User: The target is a DUF433 domain-containing protein from Cyanobacteriota.

Target sequence: MREARIRNTRIPVWTLVAYRQQGAPDEELLANYPGLTAEDLSAAWHYYEQNPEQIDREIAQDDLV

Starting minibinder: SERELRRAKERARKLVRTILRDMKENGPTPTAVANAAKRLALIFRGVAENPVRVVIEILEEFAERADPETRRNIELLISAVERLQ

Computed backbone of the complex, before any changes:
Amino acid sequence: MREARIRNTRIPVWTLVAYRQQGAPDEELLANYPGLTAEDLSAAWHYYEQNPEQIDREIAQDDLV
Amino acid sequence: SERELRRAKERARKLVRTILRDMKENGPTPTAVANAAKRLALIFRGVAENPVRVVIEILEEFAERADPETRRNIELLISAVERLQ
């Protein structure tokens, strides 16, 4: 596993950031991923602030199309 | 307005790529797929006469080049978009 994740969640930080950049509010993200907490989202946003270039690269990867 | 539609399509394609990577890596969940479908349609509200149709057309473009697993995920997303009607 190469992508940063919050705690033992399955959800990478880049995924949360990508959805947020598309307008998804925190409540929607919490509903999408059971087990994810508001504290997890705050940690994800802080991680992005500290590692913007890493997360931007991960979001930009186009390995599906 | 043609310019607005073109920009909306660019945003939608970027979002589709994010959704498909998420589904592939984390598995589709019904709630996440439904919310993703809603986000795609919202991009076109006030821009396209039929947002659902435009989103489905874009998803079909992705399906043309997709492997079987990704194609299955695209079909799930299309079904969710259709339920918005």
């Amino acid at each position: 596993m190469r992508e940063a994740r919050i705690r033992n969640t399955r959800i990478p930080v880049w995924t949360l950031v990508a959805y947020r950049q598309q307008g998804a509010p925190d409540e929607e993200l919490l509903a999408n991923y059971p087990g994810l907490t508001a504290e997890d989202l705050s940690a994800a946003w802080h991680y992005y602030e500290q590692n913007p270039e890493q997360i931007d690269r991960e979001i930009a990867q186009d390995d599906l199309v | 307005s043609e310019r607005e539609l073109r920009r909306a399509k660019e945003r939608a394609r970027k979002l589709v790529r994010t959704i498909l990577r998420d589904m592939k890596e984390n598995g589709p969940t019904p709630t996440a797929v439904a919310n993703a479908a809603k986000r795609l349609a919202l991009i076109f509200r006030g821009v396209a006469e039929n947002p659902v149709r435009v989103v489905i057309e874009i998803l079909e473009e992705f399906a043309e080049r997709a492997d079987p697993e990704t194609r299955r995920n695209i079909e799930l997303l299309i079904s969710a978009v259709e339920r918005l009607q």

All structures and binding outcomes here are computed, reflecting a prediction model's judgement of the interface rather than any measurement.

What does p.Glu49Pro do in the binder?

Reply: Predicted binding is about the same, so the starting design remains the baseline. Neither glutamate nor proline makes steady contact with the target from this loop position.

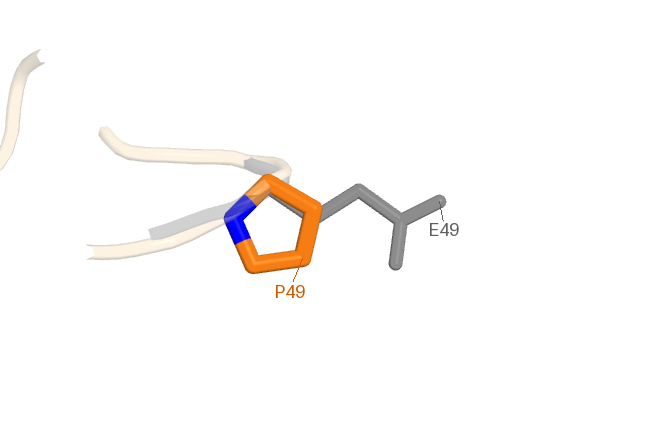
Close-up of p.Glu49Pro, old side chain gray and new orange, with no target residue (otherwise blue) near enough to draw. Dashes in these pictures mark polar contacts in a single prediction; the description keeps to bonds found in a majority of the models.

User: And p.Lys14Ser, in helix 1?

Reply: The candidate ranks about level with the baseline and is not kept. Lysine only grazes target Gln22, so there seems little for serine to lose.

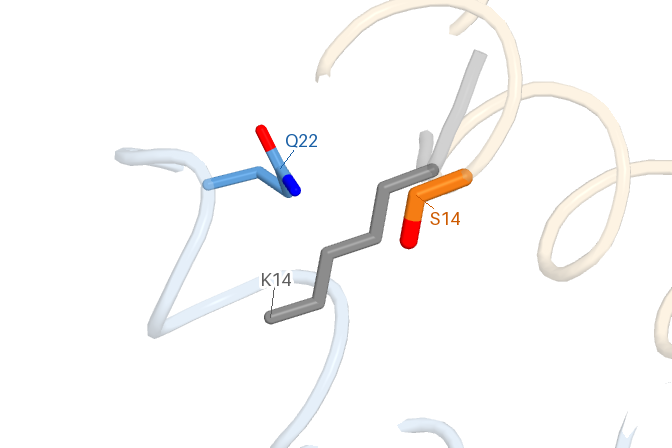
The p.Lys14Ser site beside target Gln22.

User: What about p.Ala32Trp, in helix 2?

Reply: Predicted binding is far weaker. Alanine rests against target Asn32, whereas the tryptophan candidate cannot be placed with confidence. There is probably too little room for the large ring.

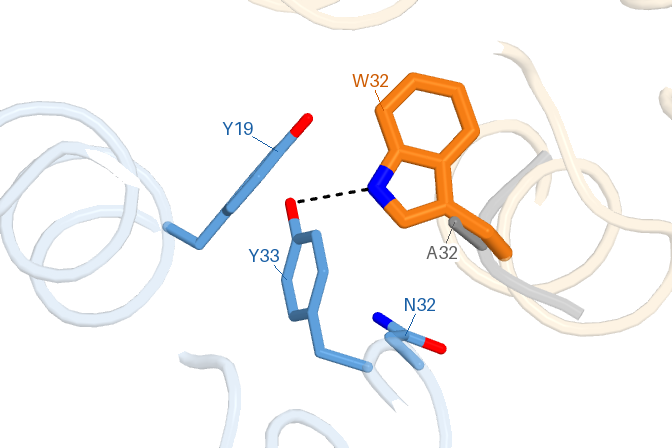
Mutation p.Ala32Trp with target Tyr19, Asn32 and Tyr33.

User: How do p.Thr31Pro and p.Asn35Gly fare together?

Reply: The pair is expected to hurt. In helix 2, binder Thr31 touches target Ala31, while binder Asn35 lies against target Glu28 and hydrogen-bonds to target Asn32. The mutated complex is uncertain. Proline and glycine can both unsettle a helix, but neither can be singled out.

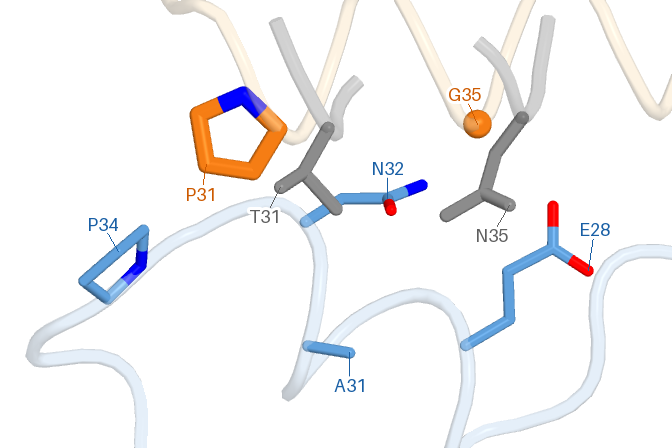
Mutations p.Thr31Pro and p.Asn35Gly with target Glu28, Ala31, Asn32 and Pro34.

User: What happens with p.Arg39Gln?

Reply: It ranks far lower. From helix 2, arginine forms a salt bridge with target Glu28, hydrogen-bonds to the backbone of target Gly23 and leans on target Ala24. Glutamine yields no reliable binding arrangement, plausibly because it lacks both the charge and the reach.

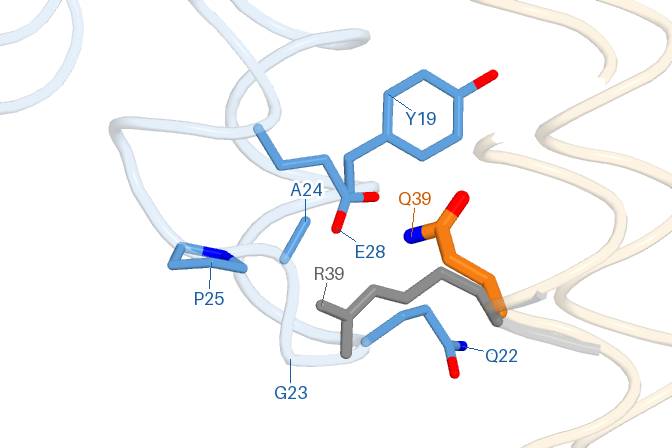
Mutation p.Arg39Gln, overlaid on the baseline pose, near target Gly23, Ala24 and Glu28.

User: And p.Leu15Ala, in helix 1?

Reply: Predicted affinity is lower. Leucine nestles against target Tyr19 and Gln22, while alanine only brushes the latter. Binder Ile19 also loses contact with target Tyr19, and binder Leu20 with target Leu64, suggesting that leucine's bulk helps seat the helix.

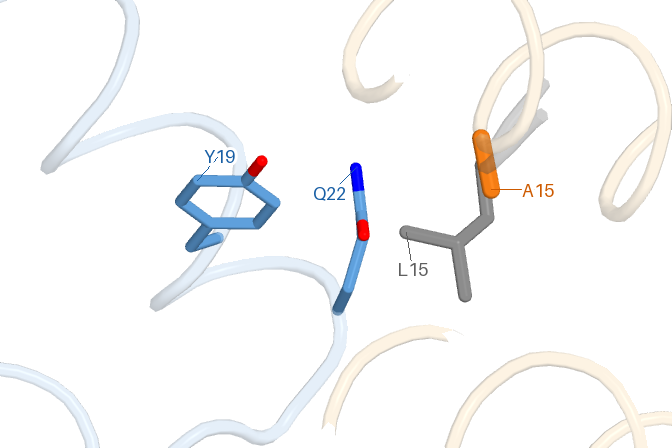
The p.Leu15Ala site with target Tyr19 and Gln22.

User: What about p.Leu15Asn with p.Arg21Glu?

Reply: This is a far poorer predicted binder, with no dependable placement. In the baseline, binder Arg21 reaches from helix 1 to touch the target's Trp14, hydrogen-bond to its backbone at Glu58, Ile59 and Gln61, and pair with its Asp63. Glutamate cannot donate those bonds and may repel the aspartate. However, binder Leu15 is lost too, so the cause is not isolated.

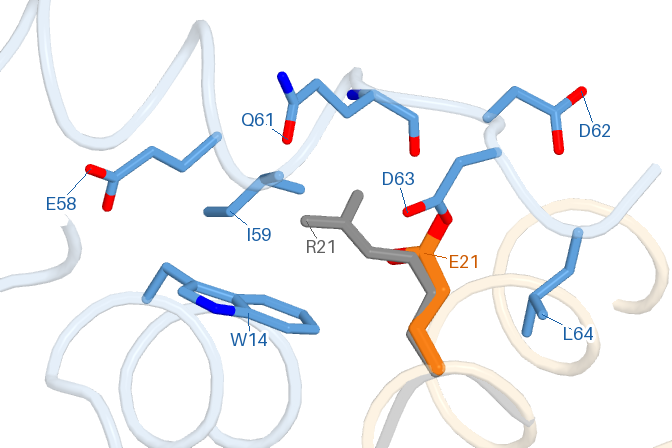
Mutation p.Arg21Glu, overlaid on the baseline pose, near target Trp14, Glu58, Ile59, Gln61 and Asp63.

User: How about p.Arg11Gln with p.Thr31Val?

Reply: Predicted binding is stronger, and both mutations enter the baseline. In helix 1, glutamine hydrogen-bonds to target Gln22, which arginine hardly reaches. Valine keeps threonine's contact with target Ala31 and offers that methyl group a fully nonpolar partner. Either or both could account for the gain.

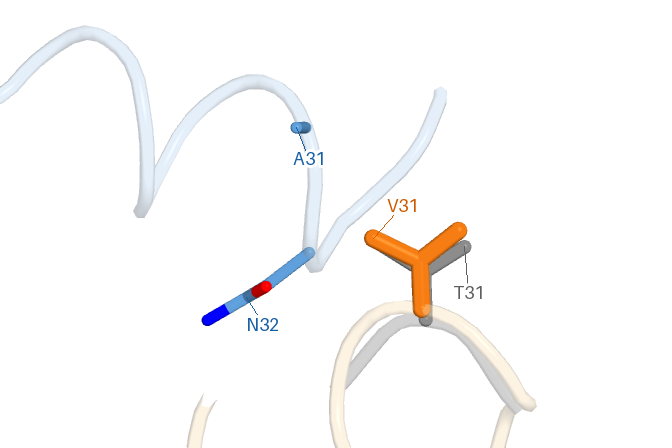
Mutation p.Thr31Val with target Ala31 and Asn32.

User: What does p.Leu15Tyr do?

Reply: It is expected to hurt greatly. Tyrosine still meets target Tyr19 and Gln22, but binder Thr18 loses target Ala18, binder Ile19 loses target Tyr19, and binder Arg21 loses its bond to target Glu58. The larger ring may wedge the helix out of position.

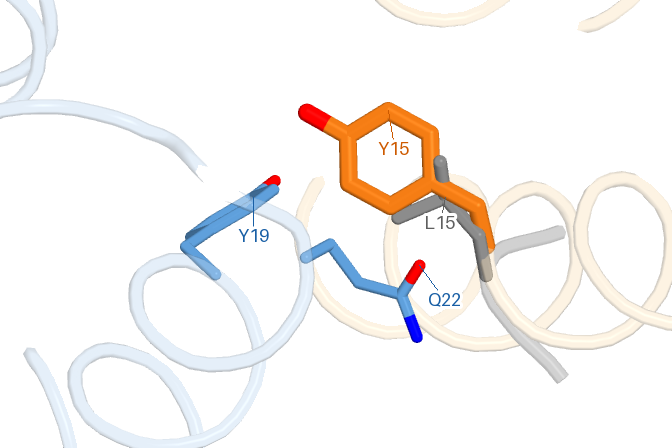
The p.Leu15Tyr site with target Tyr19 and Gln22.

User: And p.Asn26Leu, toward the end of helix 1?

Reply: Predicted affinity is higher, making this the new baseline. Asparagine contacts only target Ile11, whereas leucine also reaches target Arg10 and Tyr33. A hydrophobic side chain seems to cover this patch better.

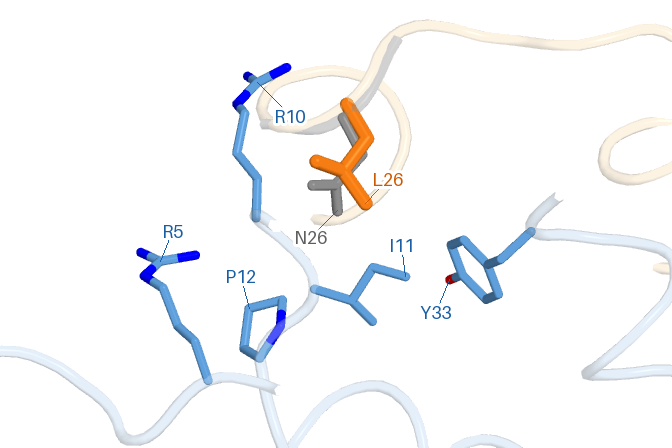
Mutation p.Asn26Leu near target Arg10, Ile11 and Tyr33.

User: What about p.Arg7Glu, early in that helix?

Reply: The candidate ranks far lower. Arginine has no steady target partner, yet glutamate leaves the complex uncertain. The contacts do not explain this, though reversing a charge could disfavor binding to a target that is acidic overall.

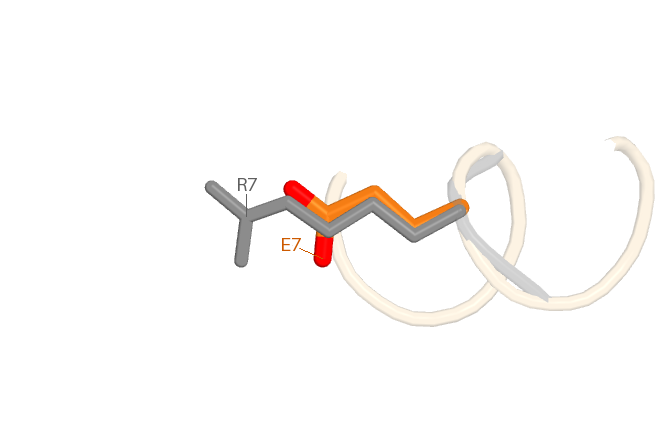
Mutation p.Arg7Glu, overlaid on the baseline pose, with no target residue near enough to draw.

User: What does p.Leu15Asn do alone?

Reply: Predicted binding is much weaker. Asparagine keeps leucine's contact with target Gln22 but not with target Tyr19, and binder Gln11 loses its hydrogen bonds to target Gln22. Taken with alanine and tyrosine, this suggests the position needs both leucine's size and its nonpolar character.

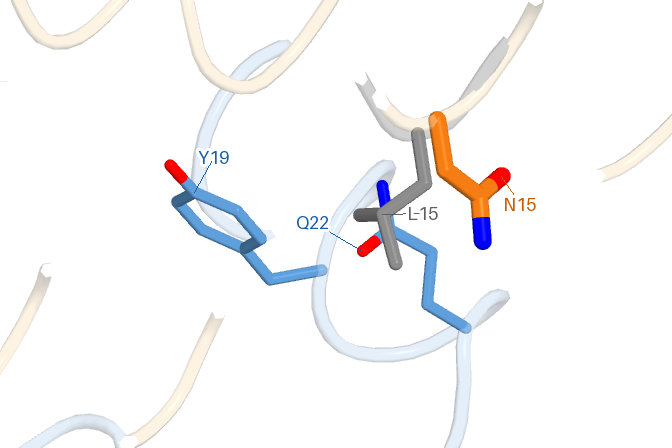
The p.Leu15Asn site with target Tyr19 and Gln22.

User: And p.Gln11Leu?

Reply: Predicted affinity is far lower. Glutamine hydrogen-bonds to target Gln22 through both side chain and backbone, while the leucine candidate has no trustworthy pose. Leucine's side chain cannot hydrogen-bond, which may explain the loss.

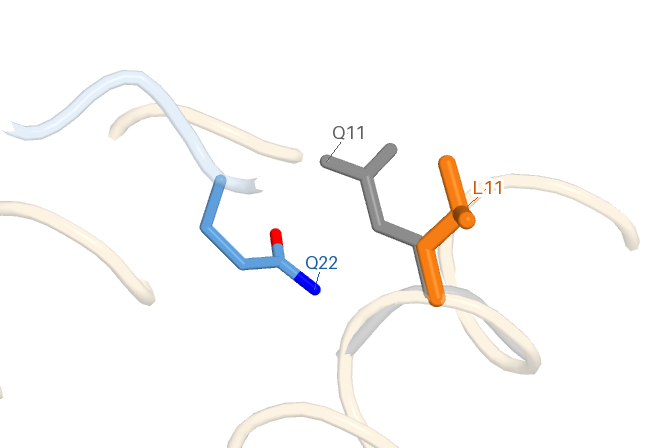
Mutation p.Gln11Leu, overlaid on the baseline pose, beside target Gln22.

User: How does p.Glu25Asn fare, in helix 1?

Reply: It gives a better predicted binder and is carried forward. Glutamate's salt bridge with target Arg5 gives way to a hydrogen bond with the backbone of target Arg10. Removing the charge may also help, since this glutamate lies near target Glu3 and Asp63 in the starting model.

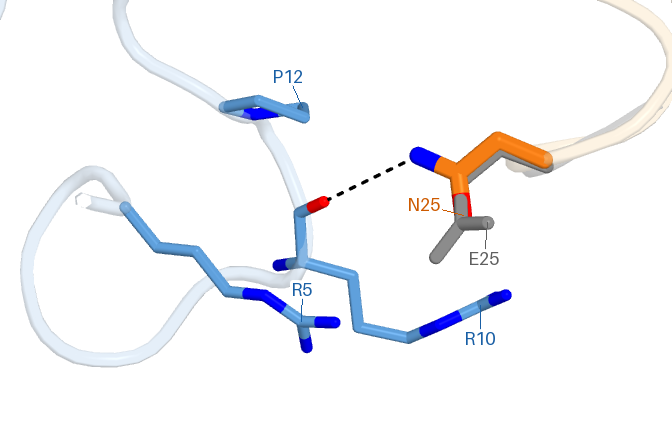
Mutation p.Glu25Asn with target Arg5, Arg10 and Pro12.

User: What about p.Leu26Phe?

Reply: It ranks far below the baseline. Phenylalanine keeps leucine's contacts with target Arg10 and Ile11 but trades target Tyr33 for Pro12. Shape apparently matters as well as hydrophobicity, with a flat ring fitting less well than a branched chain.

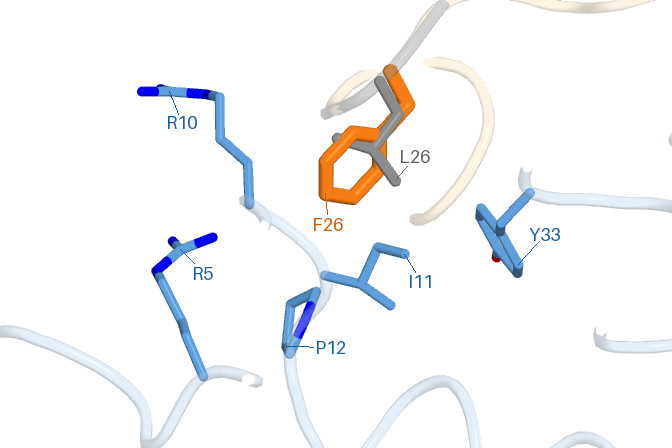
Mutation p.Leu26Phe near target Arg10, Ile11, Pro12 and Tyr33.

User: And p.Met23Phe, also in helix 1?

Reply: This mutation is expected to help, and it joins the baseline. Methionine has no steady target contact and phenylalanine only skims target Tyr19, so the contacts hardly explain the gain.

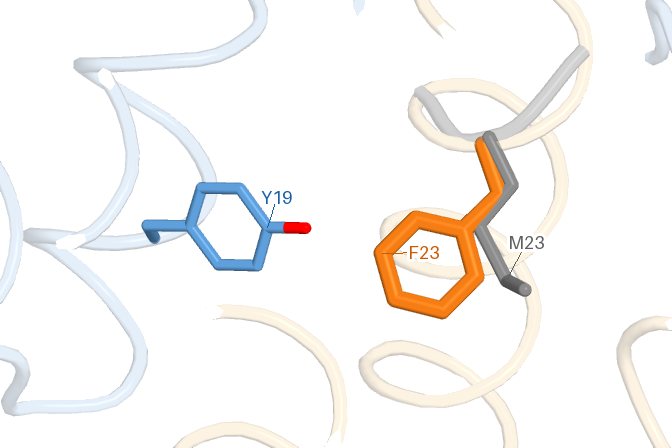
The p.Met23Phe site beside target Tyr19.

User: What happens with p.Arg17Lys?

Reply: Predicted affinity is essentially unchanged, so arginine stays at this helix 1 position. Lysine preserves the salt bridge with target Asp62, though it loses the close packing there and the hydrogen bond to the backbone of target Gln61. Positive charge may be what counts.

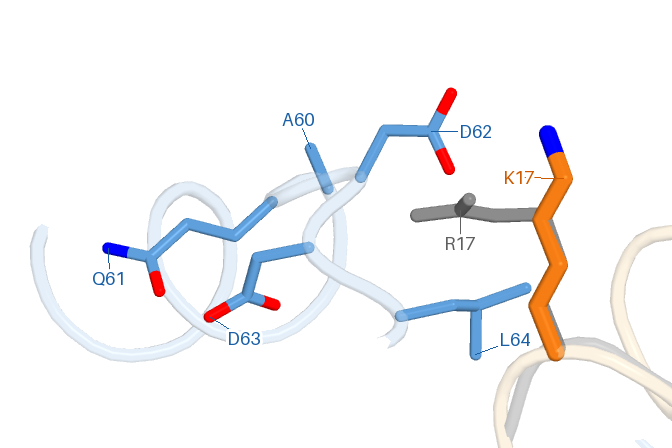
Mutation p.Arg17Lys near target Gln61 and Asp62.

User: How about p.Asn35Tyr?

Reply: Predicted binding is far weaker. Asparagine fits against target Glu28 and hydrogen-bonds to target Asn32, but with tyrosine no convincing complex emerges. The ring is probably too bulky for this polar site.

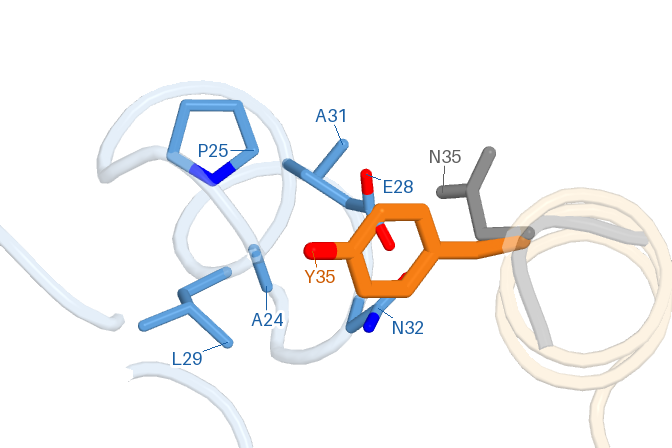
Mutation p.Asn35Tyr, overlaid on the baseline pose, near target Glu28, Ala31 and Asn32.

User: And p.Asn25Ile?

Reply: It ranks lower and is not kept. In the current baseline, asparagine only brushes target Arg10 and Pro12, while isoleucine hydrogen-bonds to that arginine through its own backbone. These contacts do not explain the drop, although the charged surroundings may suit a polar side chain better.

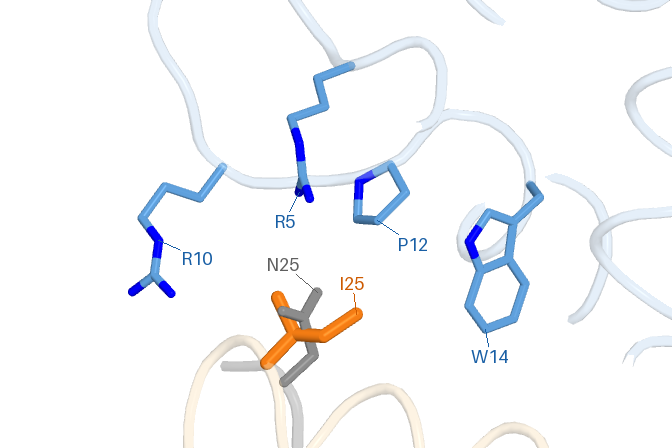
Mutation p.Asn25Ile with target Arg5, Arg10, Pro12 and Trp14.

User: Which design ranks highest overall?

Reply: The one carrying p.Arg11Gln, p.Met23Phe, p.Glu25Asn, p.Asn26Leu and p.Thr31Val. It is a far better predicted binder than the starting design, and its interface is modelled with confidence.

Final sequence: SERELRRAKEQARKLVRTILRDFKNLGPTPVAVANAAKRLALIFRGVAENPVRVVIEILEEFAERADPETRRNIELLISAVERLQ

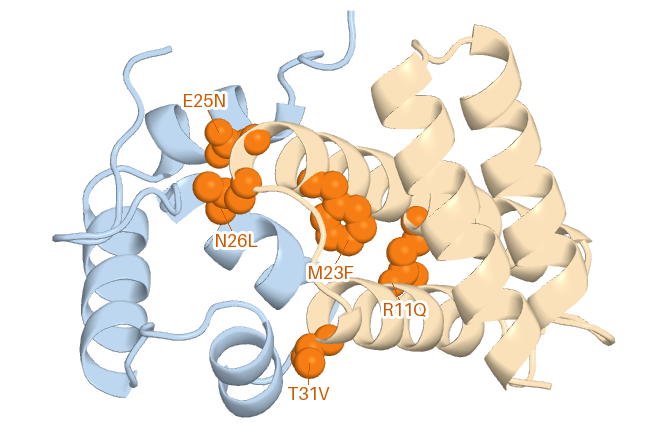
The whole final complex, target pale blue and binder pale orange, with side chains that differ from the start as orange spheres.

User: What does this target want from a binder?

Reply: Along helix 1, the predictions favor medium-sized, branched hydrophobic side chains: Leu15 against target Tyr19 and Gln22, and Leu26 against target Arg10, Ile11 and Tyr33. They also favor glutamine at binder position 11 to hydrogen-bond with target Gln22, phenylalanine at 23 and neutral, polar asparagine at 25.

Positive binder residues meet the target's acidic ones: Arg39 pairs with target Glu28, Arg21 with target Asp63, and arginine or lysine at 17 with target Asp62. On helix 2, the models favor compact side chains, with Val31, Ala32 and Asn35 facing the target's Glu28 to Asn32 stretch.

Binder Asp22 hydrogen-bonds to target Tyr19 and Tyr33, and binder Thr18, Ile19 and Leu20 add packing, though no candidate tests these positions.

In the binder, the predictions argue against aromatic rings at 15, 26, 32 and 35, a small or polar residue at 15, and hydrophobic replacements at 11 and 25. They also disfavor losing Arg39 or reversing the charge at 7, and possibly at 21.